# Shaping a helical minibinder against a UspA domain

Our target is a UspA domain-containing protein from Gammaproteobacteria, a member of the universal stress protein family. The site is largely helical, with loops at its edges, and it mixes hydrophobic side chains with acidic ones.

Here is the target: MFSSVLIAVDSWEYTTDLLDLAKRVCADAKMVDLIYVDSRLPEKPEFFHYTDDFAQLVLTADTSQQQIIQDALCYLSMTAGIQAKGVLMGGDAAASIVKYAKEINCDVIIMGHRNLPAISRFFDPSIALKVLKKAHCPVLLDSTAKLDS

And here is the starting binder, 93 residues long: SEEEKARKLERELFEEMRKQLRKDLKKIKERLEKFKGEGMGEEEFQERLKKIKRKLKEIQKELKELFQNFDPEKEEEFRKRLQELMDKVKNIN

Structure prediction before any mutation:
Amino acid sequence: MFSSVLIAVDSWEYTTDLLDLAKRVCADAKMVDLIYVDSRLPEKPEFFHYTDDFAQLVLTADTSQQQIIQDALCYLSMTAGIQAKGVLMGGDAAASIVKYAKEINCDVIIMGHRNLPAISRFFDPSIALKVLKKAHCPVLLDSTAKLDS
Amino acid sequence: SEEEKARKLERELFEEMRKQLRKDLKKIKERLEKFKGEGMGEEEFQERLKKIKRKLKEIQKELKELFQNFDPEKEEEFRKRLQELMDKVKNIN
């Protein structure tokens, strides 16, 4: 269905629920990328490749952000045989996702909506809305209802 | 639904595996650093590291096959095999 897929994760959007949805979308994809944006990181991207030698990747991953992306890559490989590429970036989340999506010319962006505690102000629907407004391709949102009262 | 329950079980088993694997790999890394600090030569260290990586790669292949053949109706058999593979990682030296 889609040939090139970009999955956007962060500390609030990274869940195995999102990756399970992505596995169905990516079944016949030729390229799968994961992006994690954390404003505390340098804006220059850091790239990751998951291979069947995951022990090498685990032995070299030292930061929680690196561990998050490697865990996601490992999950896709282990449960679905999907060999994805990862990127860590700093800067504004919506802008970085849209910019990277355009650079790789992906066919679809997959983003999660998290059912997180009410204190999560960083899990702002405005990030997804900004991506929808500026993306060059379709955006799939994992639409789990949230009670933000 | 039965599919949602199966996916949840698969995720829980994966999370258990990842937590334990990360602990055991950290212990392996610490042992390697200790041996190097005890005067192991660079060639000897690299040969040992290569042997450990080879064992981990074999176990990773078996773990991948286990998860790709996940059957929620055979949870007990899955857990038993998973534990066997995790024990192999723990015993790497």

Two binder helices face the site. Every structure here is computed, and every verdict on binding comes from a prediction about the interface, with nothing measured. Each candidate is made from the best design so far, the parent sequence, and compared with it. Changes are always in the binder, and the partners I name for them belong to the target.

## Around the target's Met78 and Thr79

We begin with R7Q/E10A/F67L. Arg7 rests against the target's Asp20, Glu10 against Thr79, and Phe67 against Met78 and Thr79. Grafting these changes onto the parent sequence loosens its predicted grip. Gln7 only grazes the target, Ala10 has no steady partner, and Leu67 keeps just Met78. Lost coverage of Thr79 may matter, but we cannot separate the changes.

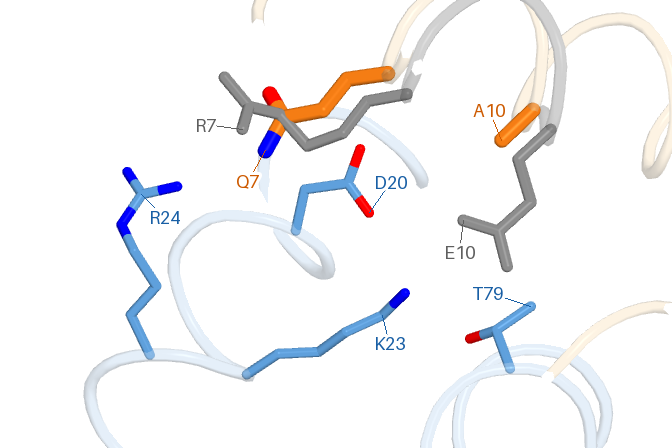
R7Q and E10A near the target's Asp20, Arg24 and Thr79, with old side chains gray, new ones orange and target residues blue. Each close-up shows one of several predicted models, with close polar atoms joined by dashes; the description keeps to bonds found in a majority of the models.

Next comes R18M/Q68H. Arg18 forms a salt bridge with Asp71, while Gln68 skims the stretch from Ser77 to Gly81. In summary, a predicted improvement, and this becomes the parent sequence. Met18 lies against Cys74, His68 brushes Met78, and the binder's Leu25 gains Leu59. Extra hydrophobic contact may help, though neither change can take the credit alone.

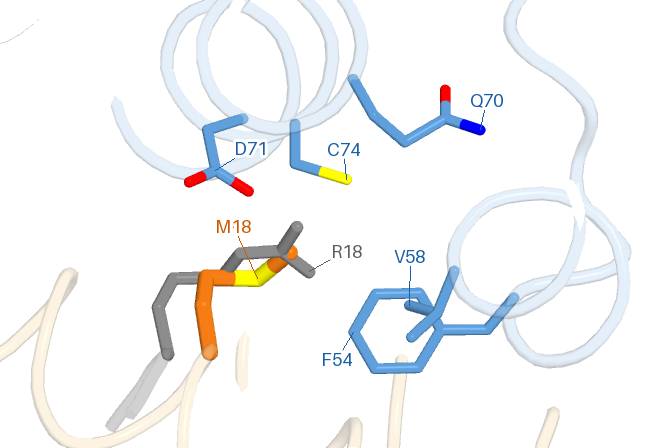
R18M beside the target's Asp71 and Cys74.

Now try F67V alone, shrinking the side chain that covers Met78 and Thr79. Predicted affinity stands level with that of the parent sequence, which we keep. Valine still reaches both residues, so the ring seems dispensable in this background.

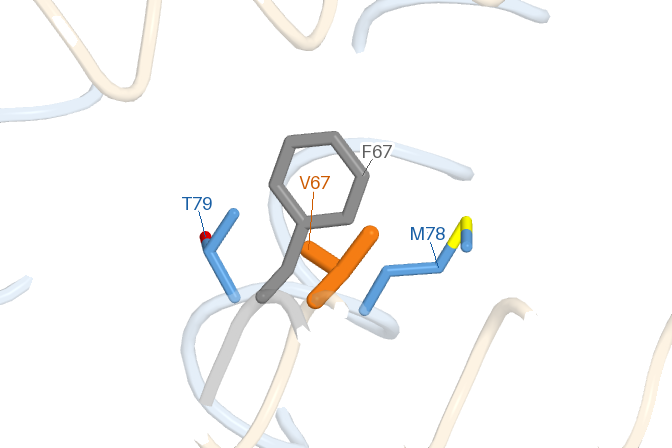
F67V with the target's Met78 and Thr79.

Take E4R/E10M/K29R. Glu4 has no steady partner, Glu10 touches Thr79 near the like-charged Asp20, and Lys29 grazes Leu59. Grafting these in leaves the modelled grip unchanged, and we pass them over. Met10 settles against Tyr75, and neither arginine finds a lasting contact. We have apparently just traded one contact for another.

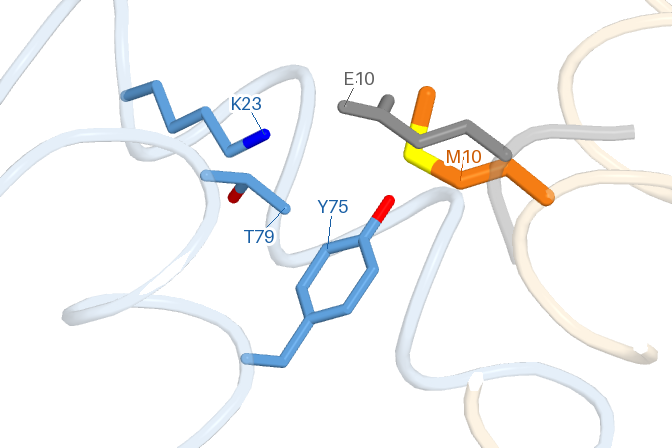
E10M among the target's Lys23, Tyr75 and Thr79.

On the second helix, K64Y replaces a lysine lying against Met78. The computed summary is a neutral change, so lysine stays. Tyrosine touches Ser77 as well as Met78, but the added surface seems to buy nothing.

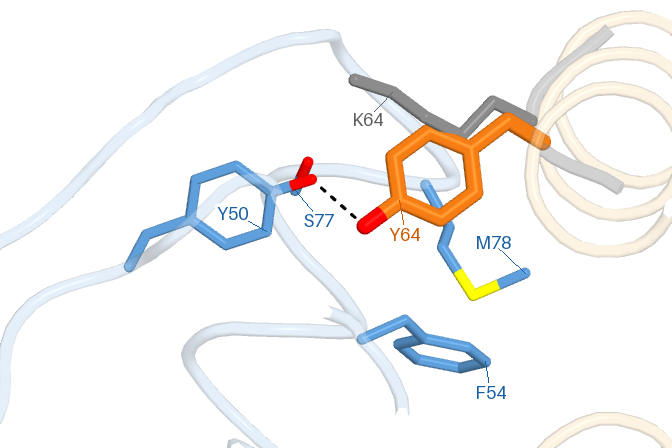
K64Y near the target's Tyr50, Ser77 and Met78.

## The first helix and its charged and aromatic partners

R7N replaces an arginine that now forms a salt bridge with Asp20. Expected affinity is level with that of the parent sequence, which stays. Asparagine hardly reaches Asp20, suggesting that this bridge contributes little.

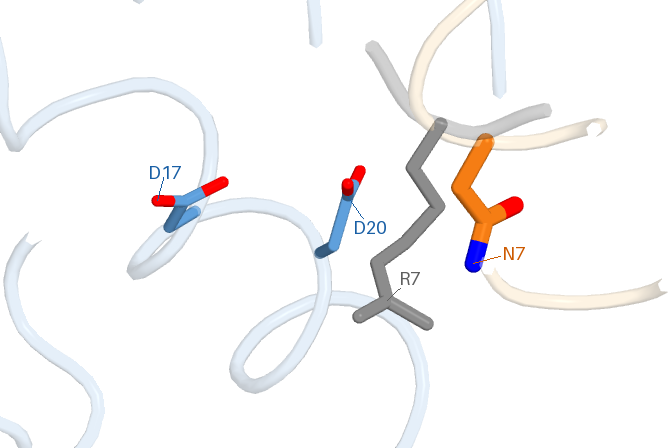
R7N beside the target's Asp17 and Asp20.

Consider E4D/E10R/K53R. Glu4 is still unengaged, Glu10 sits on Thr79, and Lys53 brushes the target's Asp53. Adding these leaves the predicted grip as it was, and we move on without them. Asp4 stays free, while Arg53 makes a salt bridge with Asp53 and a hydrogen bond to Gln56. Arg10 keeps Thr79 but approaches the positive Lys23, so gains and costs may cancel.

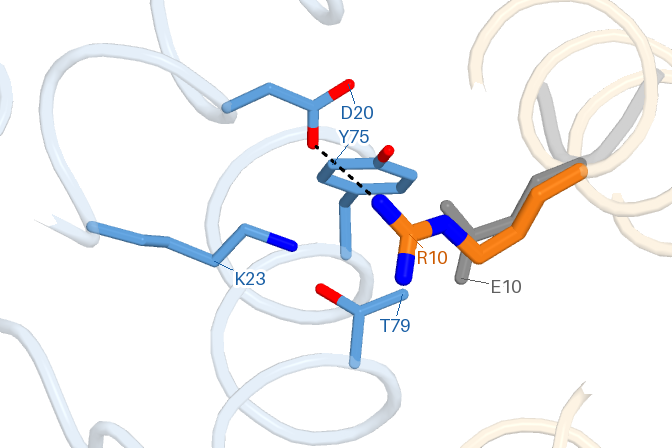
E10R among the target's Asp20, Lys23 and Thr79.

What about R22I? Arg22 lies along Val58 and Gln67 and pairs with Asp71. In summary, a large predicted setback. The model cannot place this binder with confidence, so we have no new contacts to read. Isoleucine has neither arginine's reach nor its charge, and losing the Asp71 bridge is the likely cause.

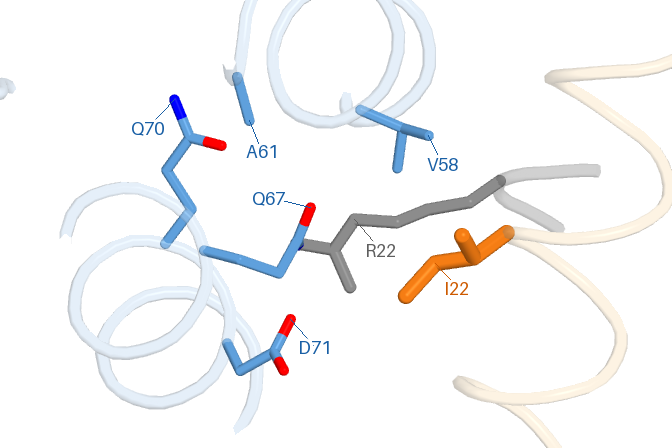
R22I with the target's Val58, Gln67 and Asp71.

F14Y adds a hydroxyl to a ring nestled among Trp12, Cys74, Tyr75 and Met78. Predicted affinity falls below that of the parent sequence. Tyrosine hydrogen-bonds to the backbone of Asp71 and Tyr75, but loses Cys74, and neighbouring contacts rearrange. This pocket seems to prefer a wholly nonpolar ring, even when a hydroxyl finds partners.

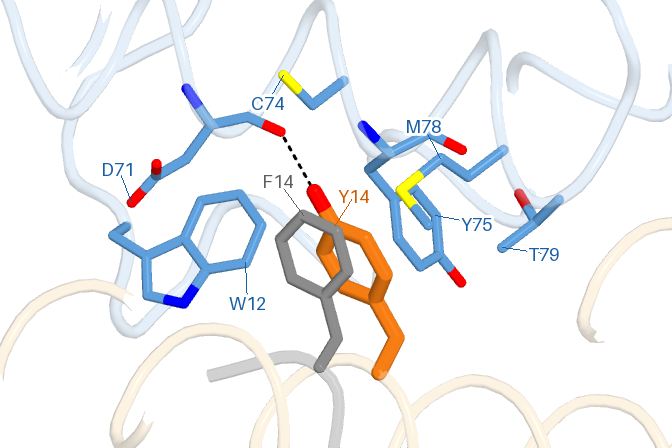
F14Y among the target's Trp12, Asp71, Cys74, Tyr75 and Met78.

F14D/L56M changes that same ring, along with a leucine resting on Ala55. Grafting the pair on greatly loosens the predicted grip, and no reliable bound arrangement emerges. A small, charged side chain in a hydrophobic pocket is the natural suspect, though Met56 is not tested alone.

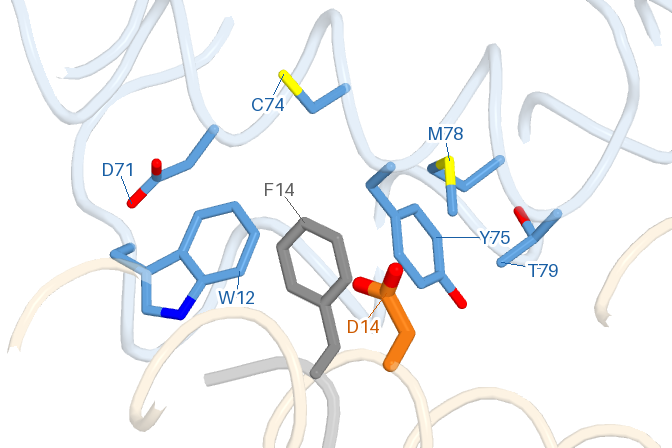
F14D with the target's Trp12, Cys74, Tyr75 and Met78.

## The second helix, from the Tyr50 loop to Met78

K64E reverses the charge of the lysine lying against Met78. The computed summary is an improvement, and we have a new parent sequence. Glutamate keeps Met78 and hydrogen-bonds to Tyr50, while the binder's Leu63 gains Phe54 and its Arg11 bridges to Asp20. A long side chain with an acceptor at its tip may suit the gap between loop and helix.

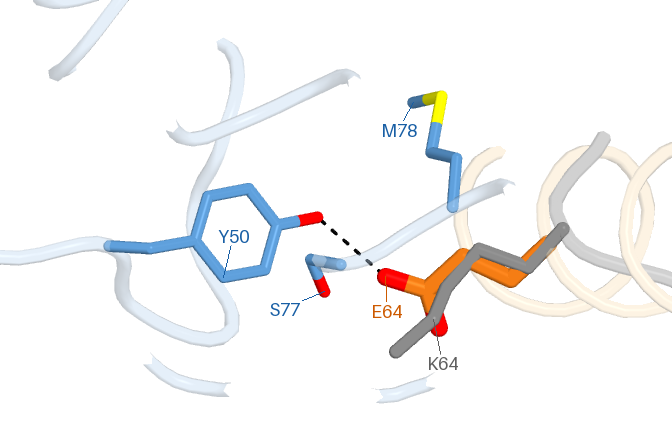
K64E with the target's Tyr50, Ser77 and Met78.

Then we have E4D/M18R/Q60G. Glu4 grazes Lys146, and Met18 rests on Cys74. Gln60 touches Asp52 and Phe54, hydrogen-bonding to Tyr50 and the Phe54 backbone. Predicted affinity rises above that of the parent sequence, so all three changes go forward.

Arg18 regains its Asp71 bridge and lies against Trp12, Asp4 is free, and Gly60 makes only slight contact. Elsewhere, the binder's Lys29 bridges to Asp62 and its Lys53 meets Ala55. The salt bridges may outweigh the lost hydrogen bonds, or glycine may give the loop room; we cannot tell which.

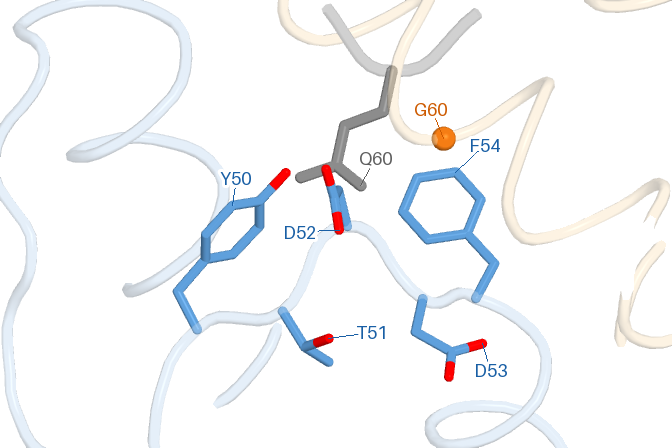
Q60G facing the target's loop from Tyr50 toward Phe54.

We revisit F67V, with Phe67 now touching only Met78. Grafting it onto this parent sequence loosens the modelled grip. Valine still meets Met78, and the binder's His68 gains a backbone hydrogen bond there but loses its bond to Ser77. The binder's Phe14 and Met17 both lose Met78. The ring may now support that whole cluster, so a change's effect can depend on its background.

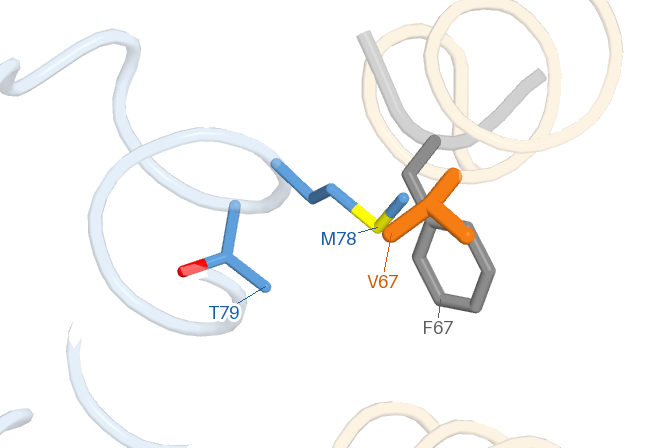
F67V in the newer background, beside the target's Met78 and Thr79.

## Along the target's aspartates and Phe54

R11V/R22F/L25D runs along the first helix. Arg11 bridges to Asp17 and Asp20 and touches Thr16 and Tyr75. Arg22 meets Gln67 and Asp71, and Leu25 meets Val58. In summary, a large computed setback. Val11 keeps only Thr16, Phe22 keeps only Gln67, and Asp25 puts a charge against Val58. Stripping away salt bridges while adding an acid probably suits this acidic surface poorly.

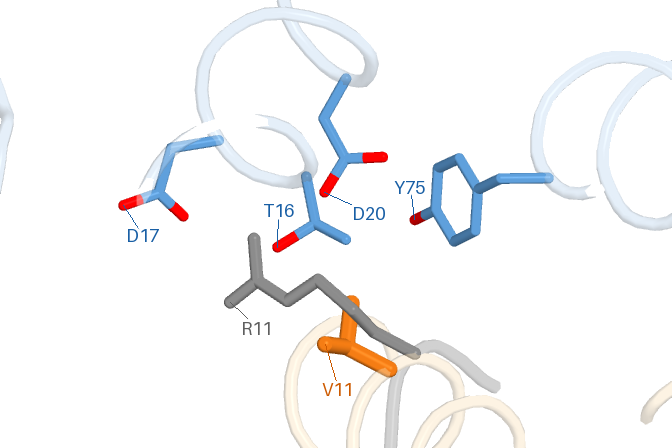
R11V with the target's Thr16, Asp17, Asp20 and Tyr75.

R22L alone replaces the arginine spanning Gln67 and Asp71. Expected affinity stands far below that of the parent sequence. Leucine scarcely reaches either, and the binder's Lys29 loses its Asp62 bridge too. As with isoleucine, a hydrophobic side chain seems unable to replace this charged anchor.

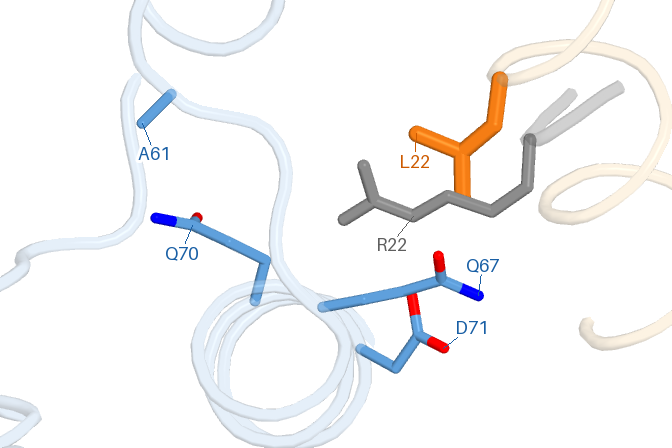
R22L beside the target's Gln67 and Asp71.

L21F enlarges the leucine that leans on Phe54. Introducing it weakens the predicted grip. The new ring still touches Phe54, but the binder's Leu56 loses that contact and its Lys29 loses Val58. The extra bulk probably crowds a shared patch.

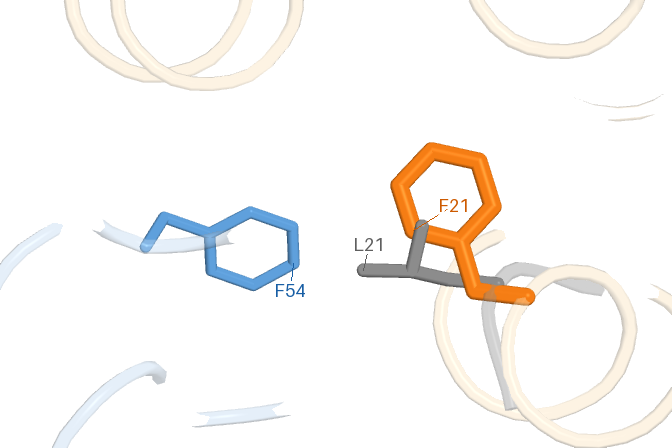
L21F against the target's Phe54.

Now R11A/F14M/K29L. Arg11 pairs with Asp17 and Asp20, Phe14 fills the pocket beside Tyr75, and Lys29 touches Val58 and bridges to Asp62. The predicted summary is a large setback, with no trustworthy placement of the binder. Losing charge pairing and the ring together could explain it, but we cannot apportion the blame.

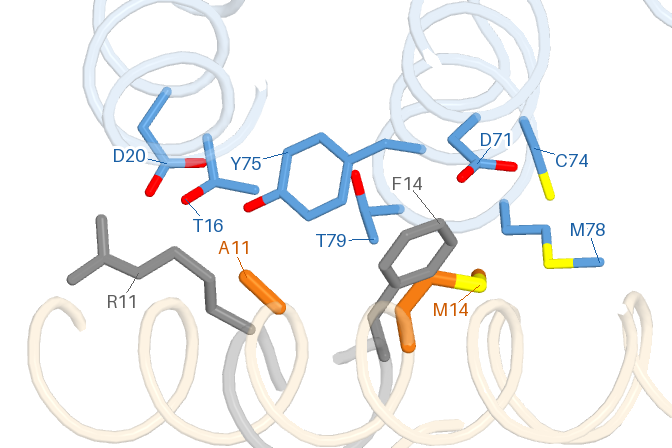
F14M and R11A, laid onto the parent sequence's pose, near the target's Asp20, Tyr75 and Met78.

E64D shortens a glutamate that now rests on Tyr50 and hydrogen-bonds to Ser77, close to the like-charged Asp52. Predicted affinity stands below that of the parent sequence. Aspartate hydrogen-bonds to Tyr50 and touches Met78, but loses Ser77 and remains near Asp52. So an acid bonded to Tyr50 is not enough, and length probably matters.

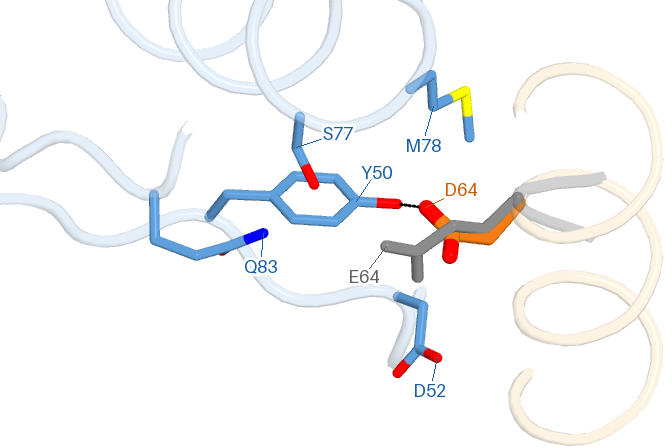
E64D among the target's Tyr50, Asp52, Ser77 and Met78.

## What this surface asks of a binder

The best design is the parent sequence we reached with E4D/M18R/Q60G. Position 18 has returned to arginine, so the net changes are E4D/Q60G/K64E/Q68H. Its modelled interface is confident, and it is predicted to bind far better than the start.

Here is its sequence: SEEDKARKLERELFEEMRKQLRKDLKKIKERLEKFKGEGMGEEEFQERLKKIKRKLKEIGKELEELFHNFDPEKEEEFRKRLQELMDKVKNIN

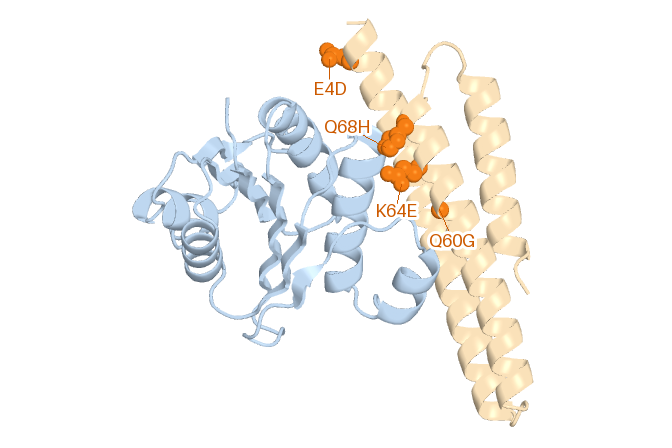
The whole final complex, with the target pale blue, the binder pale orange and side chains that differ from the start as orange spheres.

The predictions favor a first helix that combines long, positive side chains with a nonpolar ring. The clearest cases are the binder's Arg22, paired with the target's Asp71, and its Phe14, seated among Trp12, Cys74, Tyr75 and Met78. The binder's Arg11, Arg18 and Lys29 also meet target aspartates, though none is tested alone.

They also favor leucine at binder position 21 against Phe54, glutamate at 64 reaching Tyr50 and Ser77, and, in the final background, phenylalanine at 67 over Met78. Gly60 and His68 belong to the best design, but their separate contributions are unknown. Positions 4, 7 and 10 appear more forgiving.

What the predictions disfavor is a hydrophobic replacement at 22, a polar group at 14, extra bulk at 21, and a shorter acid at 64.